Substitutions in a minibinder against competence protein ComFB

Target, ComFB (Terrabacteria group): MSGIKLINVTEEIVKGLVSFLLHGVEYQTFCHCEQCEMDVNAIVLNVLPARYVTSDETRDAVFKQMSTPEYLEEINKQIIRALHIVKQYPKHL

Starting binder, 92 residues: NELIRIMEEMIKAMKKNKSKEVINIAKKFLRAYFKFIKEESDEEKIKLIKEALNLMRFGYLAAYQGMPSAKEMFKKIAKELSKVLKEFKKLN

The two are predicted to dock like this:
């Protein structure tokens, strides 16, 4: 019964921002299924450095450190790029 | 003025630490943002609204991820959003 979790804070931030953008995305053919959302997450995460932590205290501290205007804007650029890629090559048509 | 009302709603929600409202208001702002940038050509107005969108992103992330420090972050974000709102109102 382990209470230790390996958490990638970059992944949490990316998943949150992708979720945010998808609620207001105006792309005509973008699929909102779980697979397409995860494809977007994967494309973005493959170009960003991971940040692993093992405690909620460190998770909160790292989240605050990483949640800067400059970094969030960089992530937003990567999400828009990933949305265009997934739109062109959807796995569920 | 839709953007002004949404920013005011967000400031109130953040001061009251209402995470569910913060999430929903951020989504509402994003939709209004896309309509605004399609028709707006004033670079100074666009710059301010992009700053507001970034603050909405911060609020959304803190609320959505359930961060322990979300309450403290909401206070800081609301302060900065109030500054953006004040400047945006001057241009309108």
């Amino acid at each position: 019964m382990s209470g230790i979790k390996l958490i990638n804070v970059t992944e949490e931030i990316v998943k949150g921002l992708v979720s945010f953008l998808l609620h207001g995305v105006e792309y005509q053919t973008f699929c909102h299924c779980e697979q397409c959302e995860m494809d977007v997450n994967a494309i973005v995460l493959n170009v960003l450095p991971a940040r692993y932590v093992t405690s909620d205290e460190t998770r909160d501290a790292v989240f605050k450190q990483m949640s800067t205007p400059e970094y969030l804007e960089e992530i937003n650029k990567q999400i828009i790029r990933a949305l265009h890629i997934v739109k062109q090559y959807p796995k569920h048509l | 003025n839709e953007l002004i009302r949404i920013m005011e709603e967000m400031i109130k929600a953040m001061k009251k630490n209402k995470s569910k409202e913060v999430i929903n208001i951020a989504k509402k702002f994003l939709r209004a943002y896309f309509k605004f940038i399609k028709e707006e050509s004033d670079e100074e107005k666009i710059k301010l609204i992009k700053e507001a969108l970034n603050l909405m992103r911060f609020g959304y992330l803190a609320a959505y991820q359930g961060m322990p420090s979300a309450k403290e972050m909401f206070k800081k974000i609301a302060k900065e959003l109030s500054k953006v709102l004040k400047e945006f109102k001057k241009l309108n």

The site comprised target helix residues from Glu12 to His23, the loop from Gly24 to Glu26, and a mostly helical stretch from Asp56 to Asn76. The binder faced it with helices 2 and 3, the following loop and the start of helix 4. All structures and outcomes were computed rather than measured, and real binding may differ.

Phe34, in binder helix 2, rested against target Gly24. Phe34Leu, placed in the starting design, shifted predicted binding very unfavorably. The variant could not be positioned reliably, which left the cause unclear, and the start remained the working design.

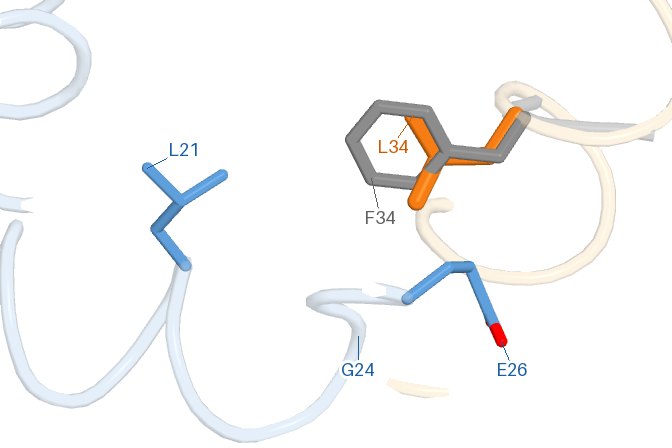
Phe34Leu overlaid on the earlier pose, with the old side chain gray, the new one orange, and target Leu21, Gly24 and Glu26 blue. The close-ups each come from a single predicted structure, whose polar contacts are dashed; the text goes by what most predictions agree on, which may be fewer bonds.

Phe58, in binder helix 3, lay against target Ser67, Thr68, Pro69 and Leu72. According to the prediction, Phe58Gln made the binder far better at holding the target. Glutamine only grazed this patch, while binder Tyr64 reached target Ser19 and binder Met67 reached target Asp60. Removing the ring may have let neighboring residues settle closer. The substitution was carried forward.

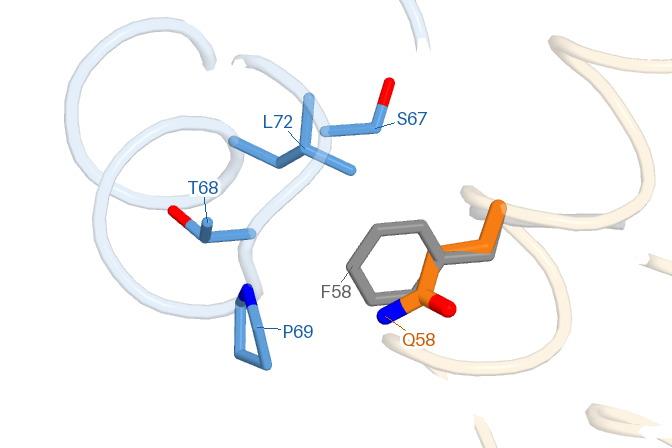
Phe58Gln beside target Ser67, Thr68, Pro69 and Leu72.

Asn54, in binder helix 3, touched target Pro69. Given Asn54Ile, the design was expected to fall short of the working design in binding. Isoleucine still touched Pro69, binder Gln58 gained a hydrogen bond to the target Ser67 backbone, and binder Glu72 formed a salt bridge with target Lys64. These gains did not explain the decline, and asparagine was kept.

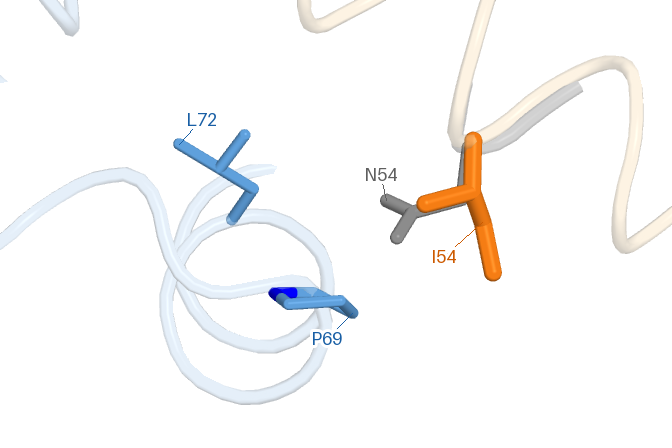
Asn54Ile near target Pro69 and Leu72.

Leu30, in binder helix 2, nestled against target Phe20, Leu21 and Gly24. Leu30Val was expected to weaken binding greatly. Valine kept the same partners, but surrounding contacts shifted, and binder Tyr64 and Met67 lost target Ser19 and Asp60, respectively. The shorter side chain probably altered how the helix sat on this nonpolar patch. Leucine stayed.

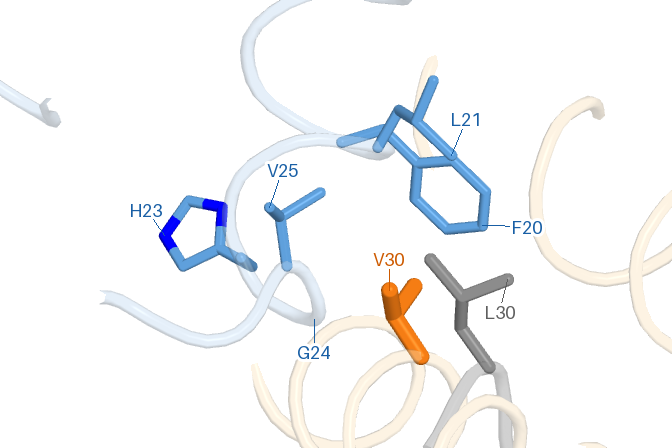
Leu30Val with target Phe20, Leu21 and Gly24.

Met67, in the binder loop, spanned target Arg59, Asp60 and Phe63. With Met67Leu engineered in, the target was predicted to find the binder a much looser partner. Leucine no longer reached Arg59, and the backbone of binder Ser69 lost its hydrogen bond to target Asp60. Methionine was retained, its longer, flexible chain apparently fitting better.

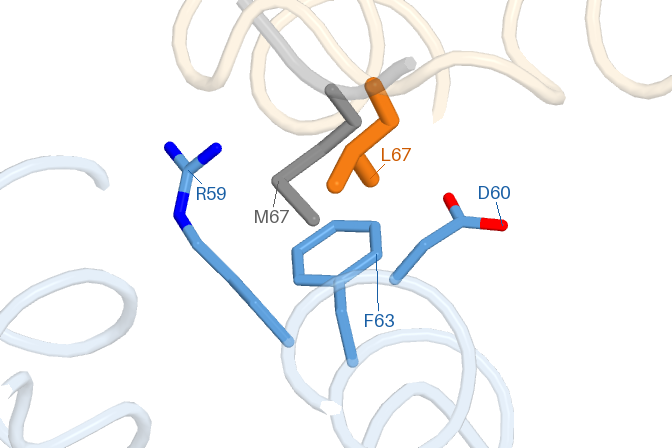
Met67Leu against target Arg59, Asp60 and Phe63.

Met67Trp replaced the same methionine, again between target Arg59, Asp60 and Phe63. With it, the modelled complex seemed far more loosely bound. No dependable arrangement emerged, possibly because the rigid indole was too bulky, and the design was set aside.

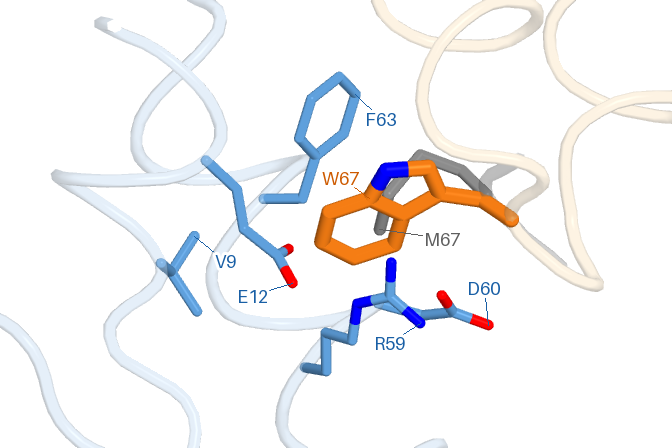
Met67Trp with target Glu12, Arg59, Asp60 and Phe63.

In the working design, binder Phe34 now leaned on target Val25. Introducing Phe34Glu shifted predicted binding favorably. Glutamate touched target Gly24 and Val25 and hydrogen-bonded to the backbone of Val25 and Glu26. Binder Lys27 also gained a hydrogen bond to target His23, and binder Arg31 met target Val25. Exposed backbone amides are good partners for a carboxylate, which probably explained the gain. Glu34 joined the working design.

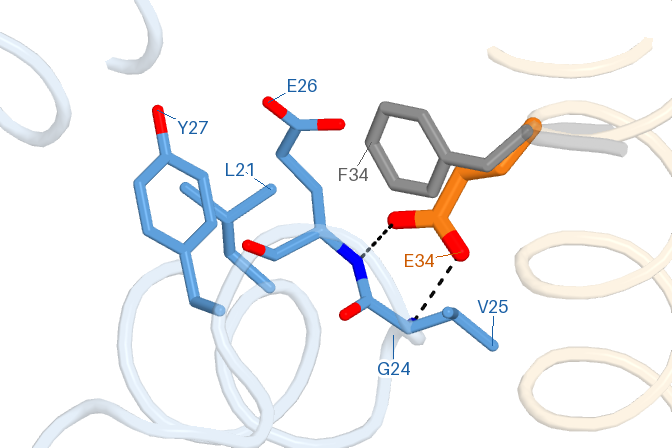
Phe34Glu beside target Gly24, Val25 and Glu26.

Glu34Lys reversed the charge on the binder side chain bonded to the backbone of target Val25 and Glu26. According to the prediction, it made the binder far worse at holding the target. Its placement was uncertain, but lysine cannot accept hydrogen bonds from backbone amides, a plausible cause. Glutamate was kept.

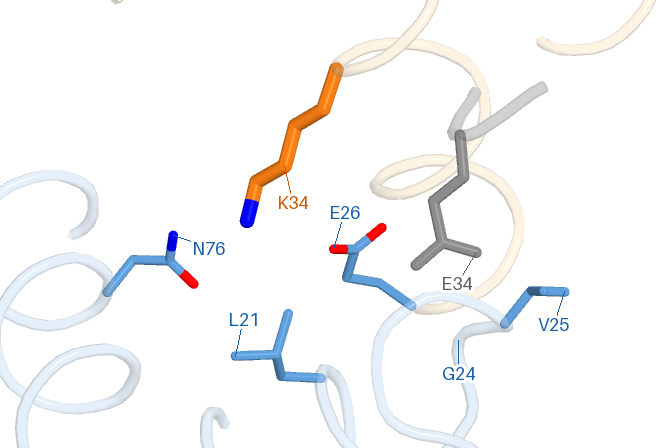
Glu34Lys overlaid on the earlier pose, near target Gly24, Val25 and Glu26.

Ala26, in binder helix 2, only brushed target Phe20. Given Ala26Tyr, the design was expected to fall far short of the working design in binding. No trustworthy complex was obtained, perhaps because the large ring lacked room, and alanine remained.

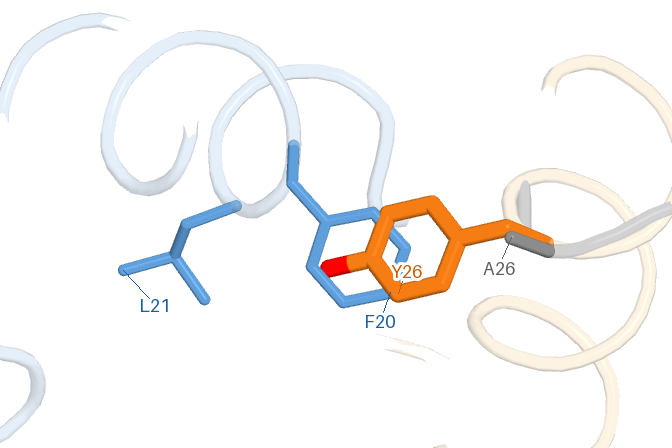
Ala26Tyr overlaid on the earlier pose, with target Phe20 and Leu21.

Ala62, in binder helix 3, made marginal contact with target Phe63. Ala62Leu was expected to leave binding about as it was. Leucine pressed against Phe63 while binder Met73 lost its contact with that ring, so one interaction may simply have replaced another. The substitution was not adopted.

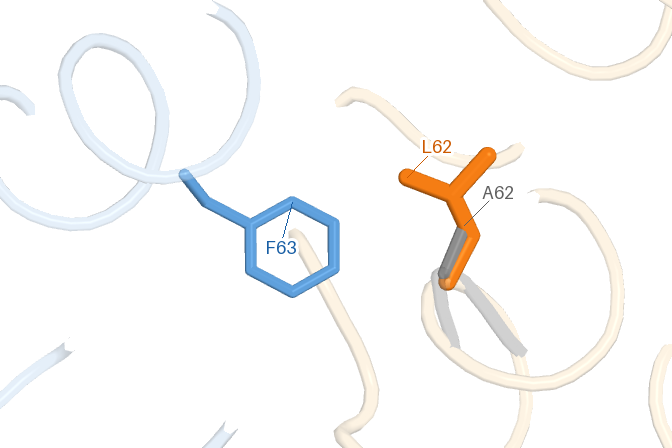
Ala62Leu next to target Phe63.

Gly66, in the binder loop, lay just within reach of target Arg59. Gly66Glu made the binder a much looser predicted partner for the target. The variant's position was unresolved. Glycine permits backbone angles that other residues disfavor, and the turn out of helix 3 may have needed them. Glycine stayed.

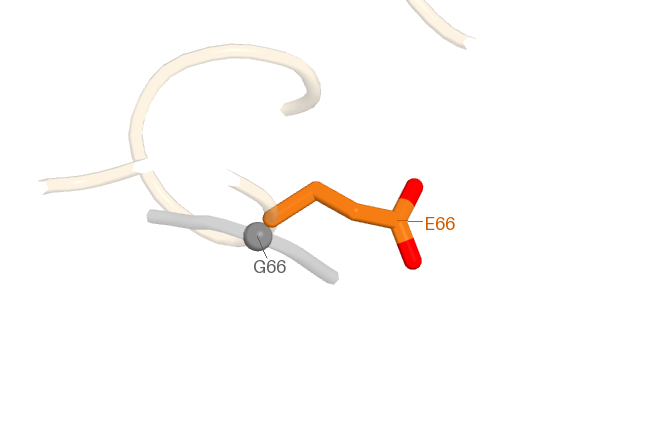
Gly66Glu, with no target residue close enough to be drawn.

Tyr60, in binder helix 3, hydrogen-bonded to target Ser19 and lay against target Phe20. With Tyr60Ile, the modelled complex seemed much more loosely bound. Isoleucine still touched Phe20 but could not make the hydrogen bond, and binder Tyr64 also lost target Ser19. Tyrosine, which was retained, probably suited this spot by offering both a ring and a hydroxyl.

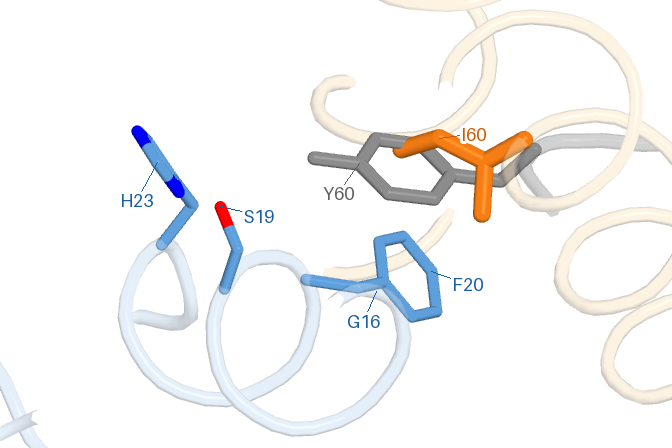
Tyr60Ile with target Gly16, Ser19, Phe20 and His23.

Gln65, at the end of binder helix 3, touched target Glu12 and hydrogen-bonded to its backbone, while its own backbone bonded to target Arg59. Gln65Leu, placed in the working design, shifted predicted binding favorably. Leucine gave up the side-chain hydrogen bond, kept the other contacts and reached target Phe63, as did binder Ala62. Nonpolar packing around that ring likely outweighed the lost bond. Leu65 was carried forward.

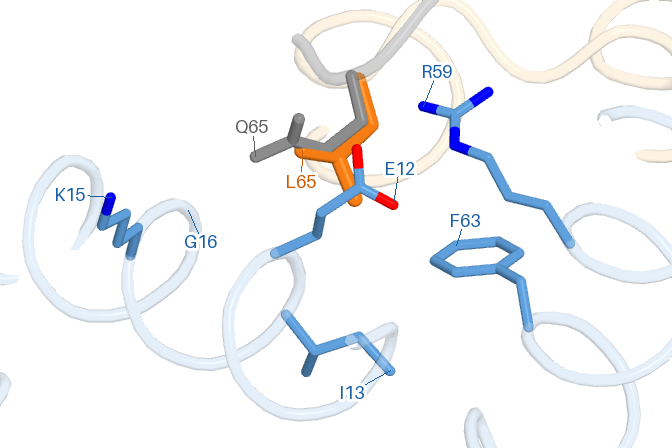
Gln65Leu among target Glu12, Ile13, Arg59 and Phe63.

Ser69, in the binder loop, hydrogen-bonded to target Asp60 through both backbone and side chain. According to the prediction, Ser69Leu made the binder worse at holding the target. Leucine touched Asp60 but formed neither bond, presumably leaving the carboxylate short of polar partners. Serine was kept.

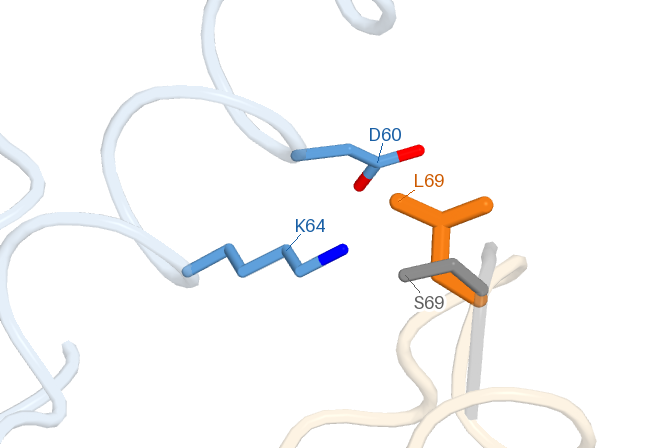
Ser69Leu near target Asp60 and Lys64.

Binder Met67 still lay across target Arg59, Asp60 and Phe63. Given Met67Arg, the design was expected to bind far less well than the working design. Arginine formed a salt bridge with Asp60 but brought its positive charge close to target Arg59, which lost its hydrogen bond to the binder Leu65 backbone. The distant salt bridge between binder Lys38 and target Glu26 also disappeared. Repulsion may have outweighed the new pairing, and methionine stayed.

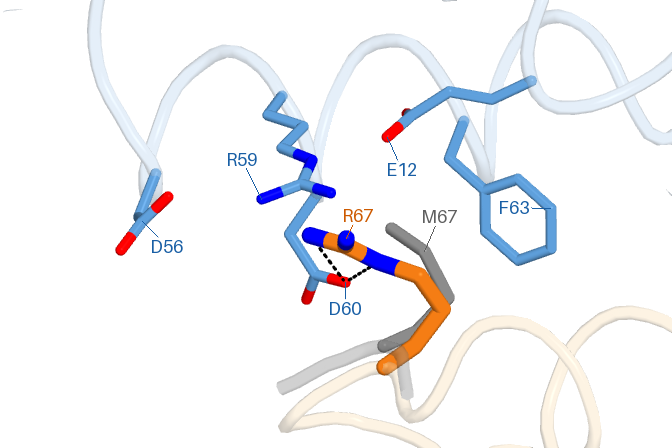
Met67Arg with target Arg59, Asp60 and Phe63.

Lys27, in binder helix 2, lay along target His23 and hydrogen-bonded to it. Lys27Ser was expected to leave binding essentially unchanged. Serine touched His23 without the bond, suggesting that the bond contributed little. The working design kept lysine.

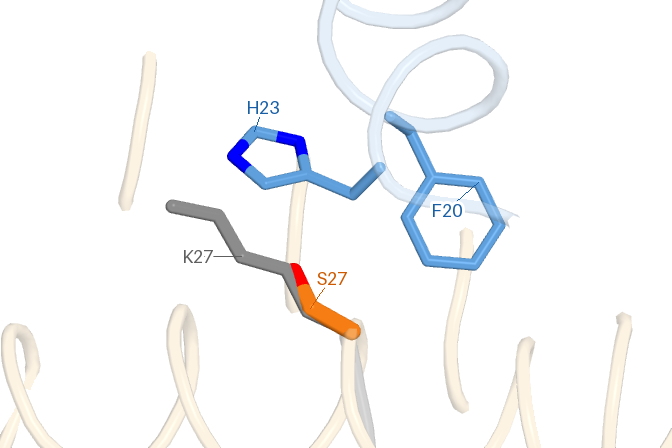
Lys27Ser beside target Phe20 and His23.

Lys27Leu put a nonpolar side chain in place of the same lysine at target His23. The target was predicted to find this binder an about equally tight partner. Leucine touched target His23 and Phe20 with no hydrogen bond, consistent with a tolerant position. It was not adopted.

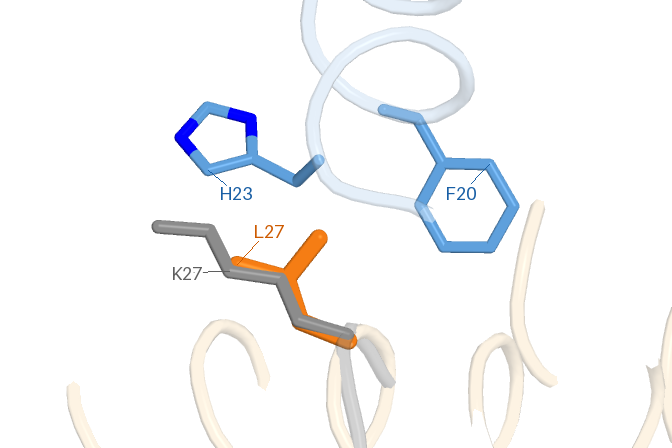
Lys27Leu beside target Phe20 and His23.

The best design overall was Phe34Glu+Phe58Gln+Gln65Leu, which had a confidently modelled interface and far better predicted binding than the start.

Final binder: NELIRIMEEMIKAMKKNKSKEVINIAKKFLRAYEKFIKEESDEEKIKLIKEALNLMRQGYLAAYLGMPSAKEMFKKIAKELSKVLKEFKKLN

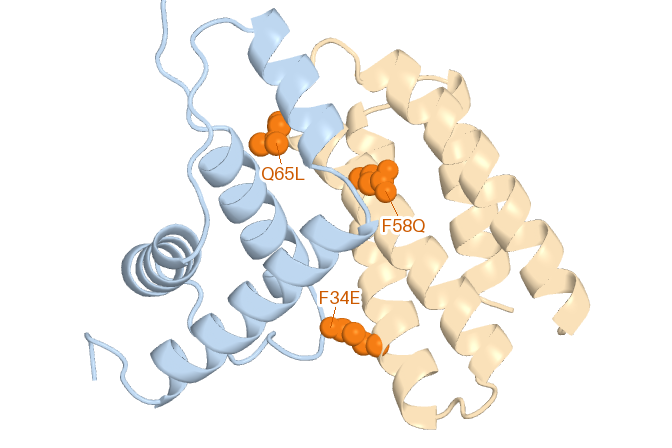
The final complex, with the target pale blue, the binder pale orange and the side chains that differ from the start as orange spheres.

Overall, the predictions favored a nonpolar center with polar anchors on either side. In the binder, Leu30 and Tyr60 covered target Phe20, with the tyrosine also bonding to target Ser19, while Leu65 and a flexible, uncharged Met67 flanked target Phe63. Binder Arg57 and Leu61 made broad contacts but were not varied. The favored anchors were a carboxylate at binder position 34, facing the target loop backbone, and serine at position 69, facing target Asp60. Binder position 58 did better with glutamine than phenylalanine, and positions 27 and 62 tolerated the substitutions tried. The predictions argued against a large ring at binder position 26, valine at 30, leucine or lysine at 34, aliphatic replacements at 60 or 69, glutamate in place of Gly66, and branched, bulky or positive side chains at 67.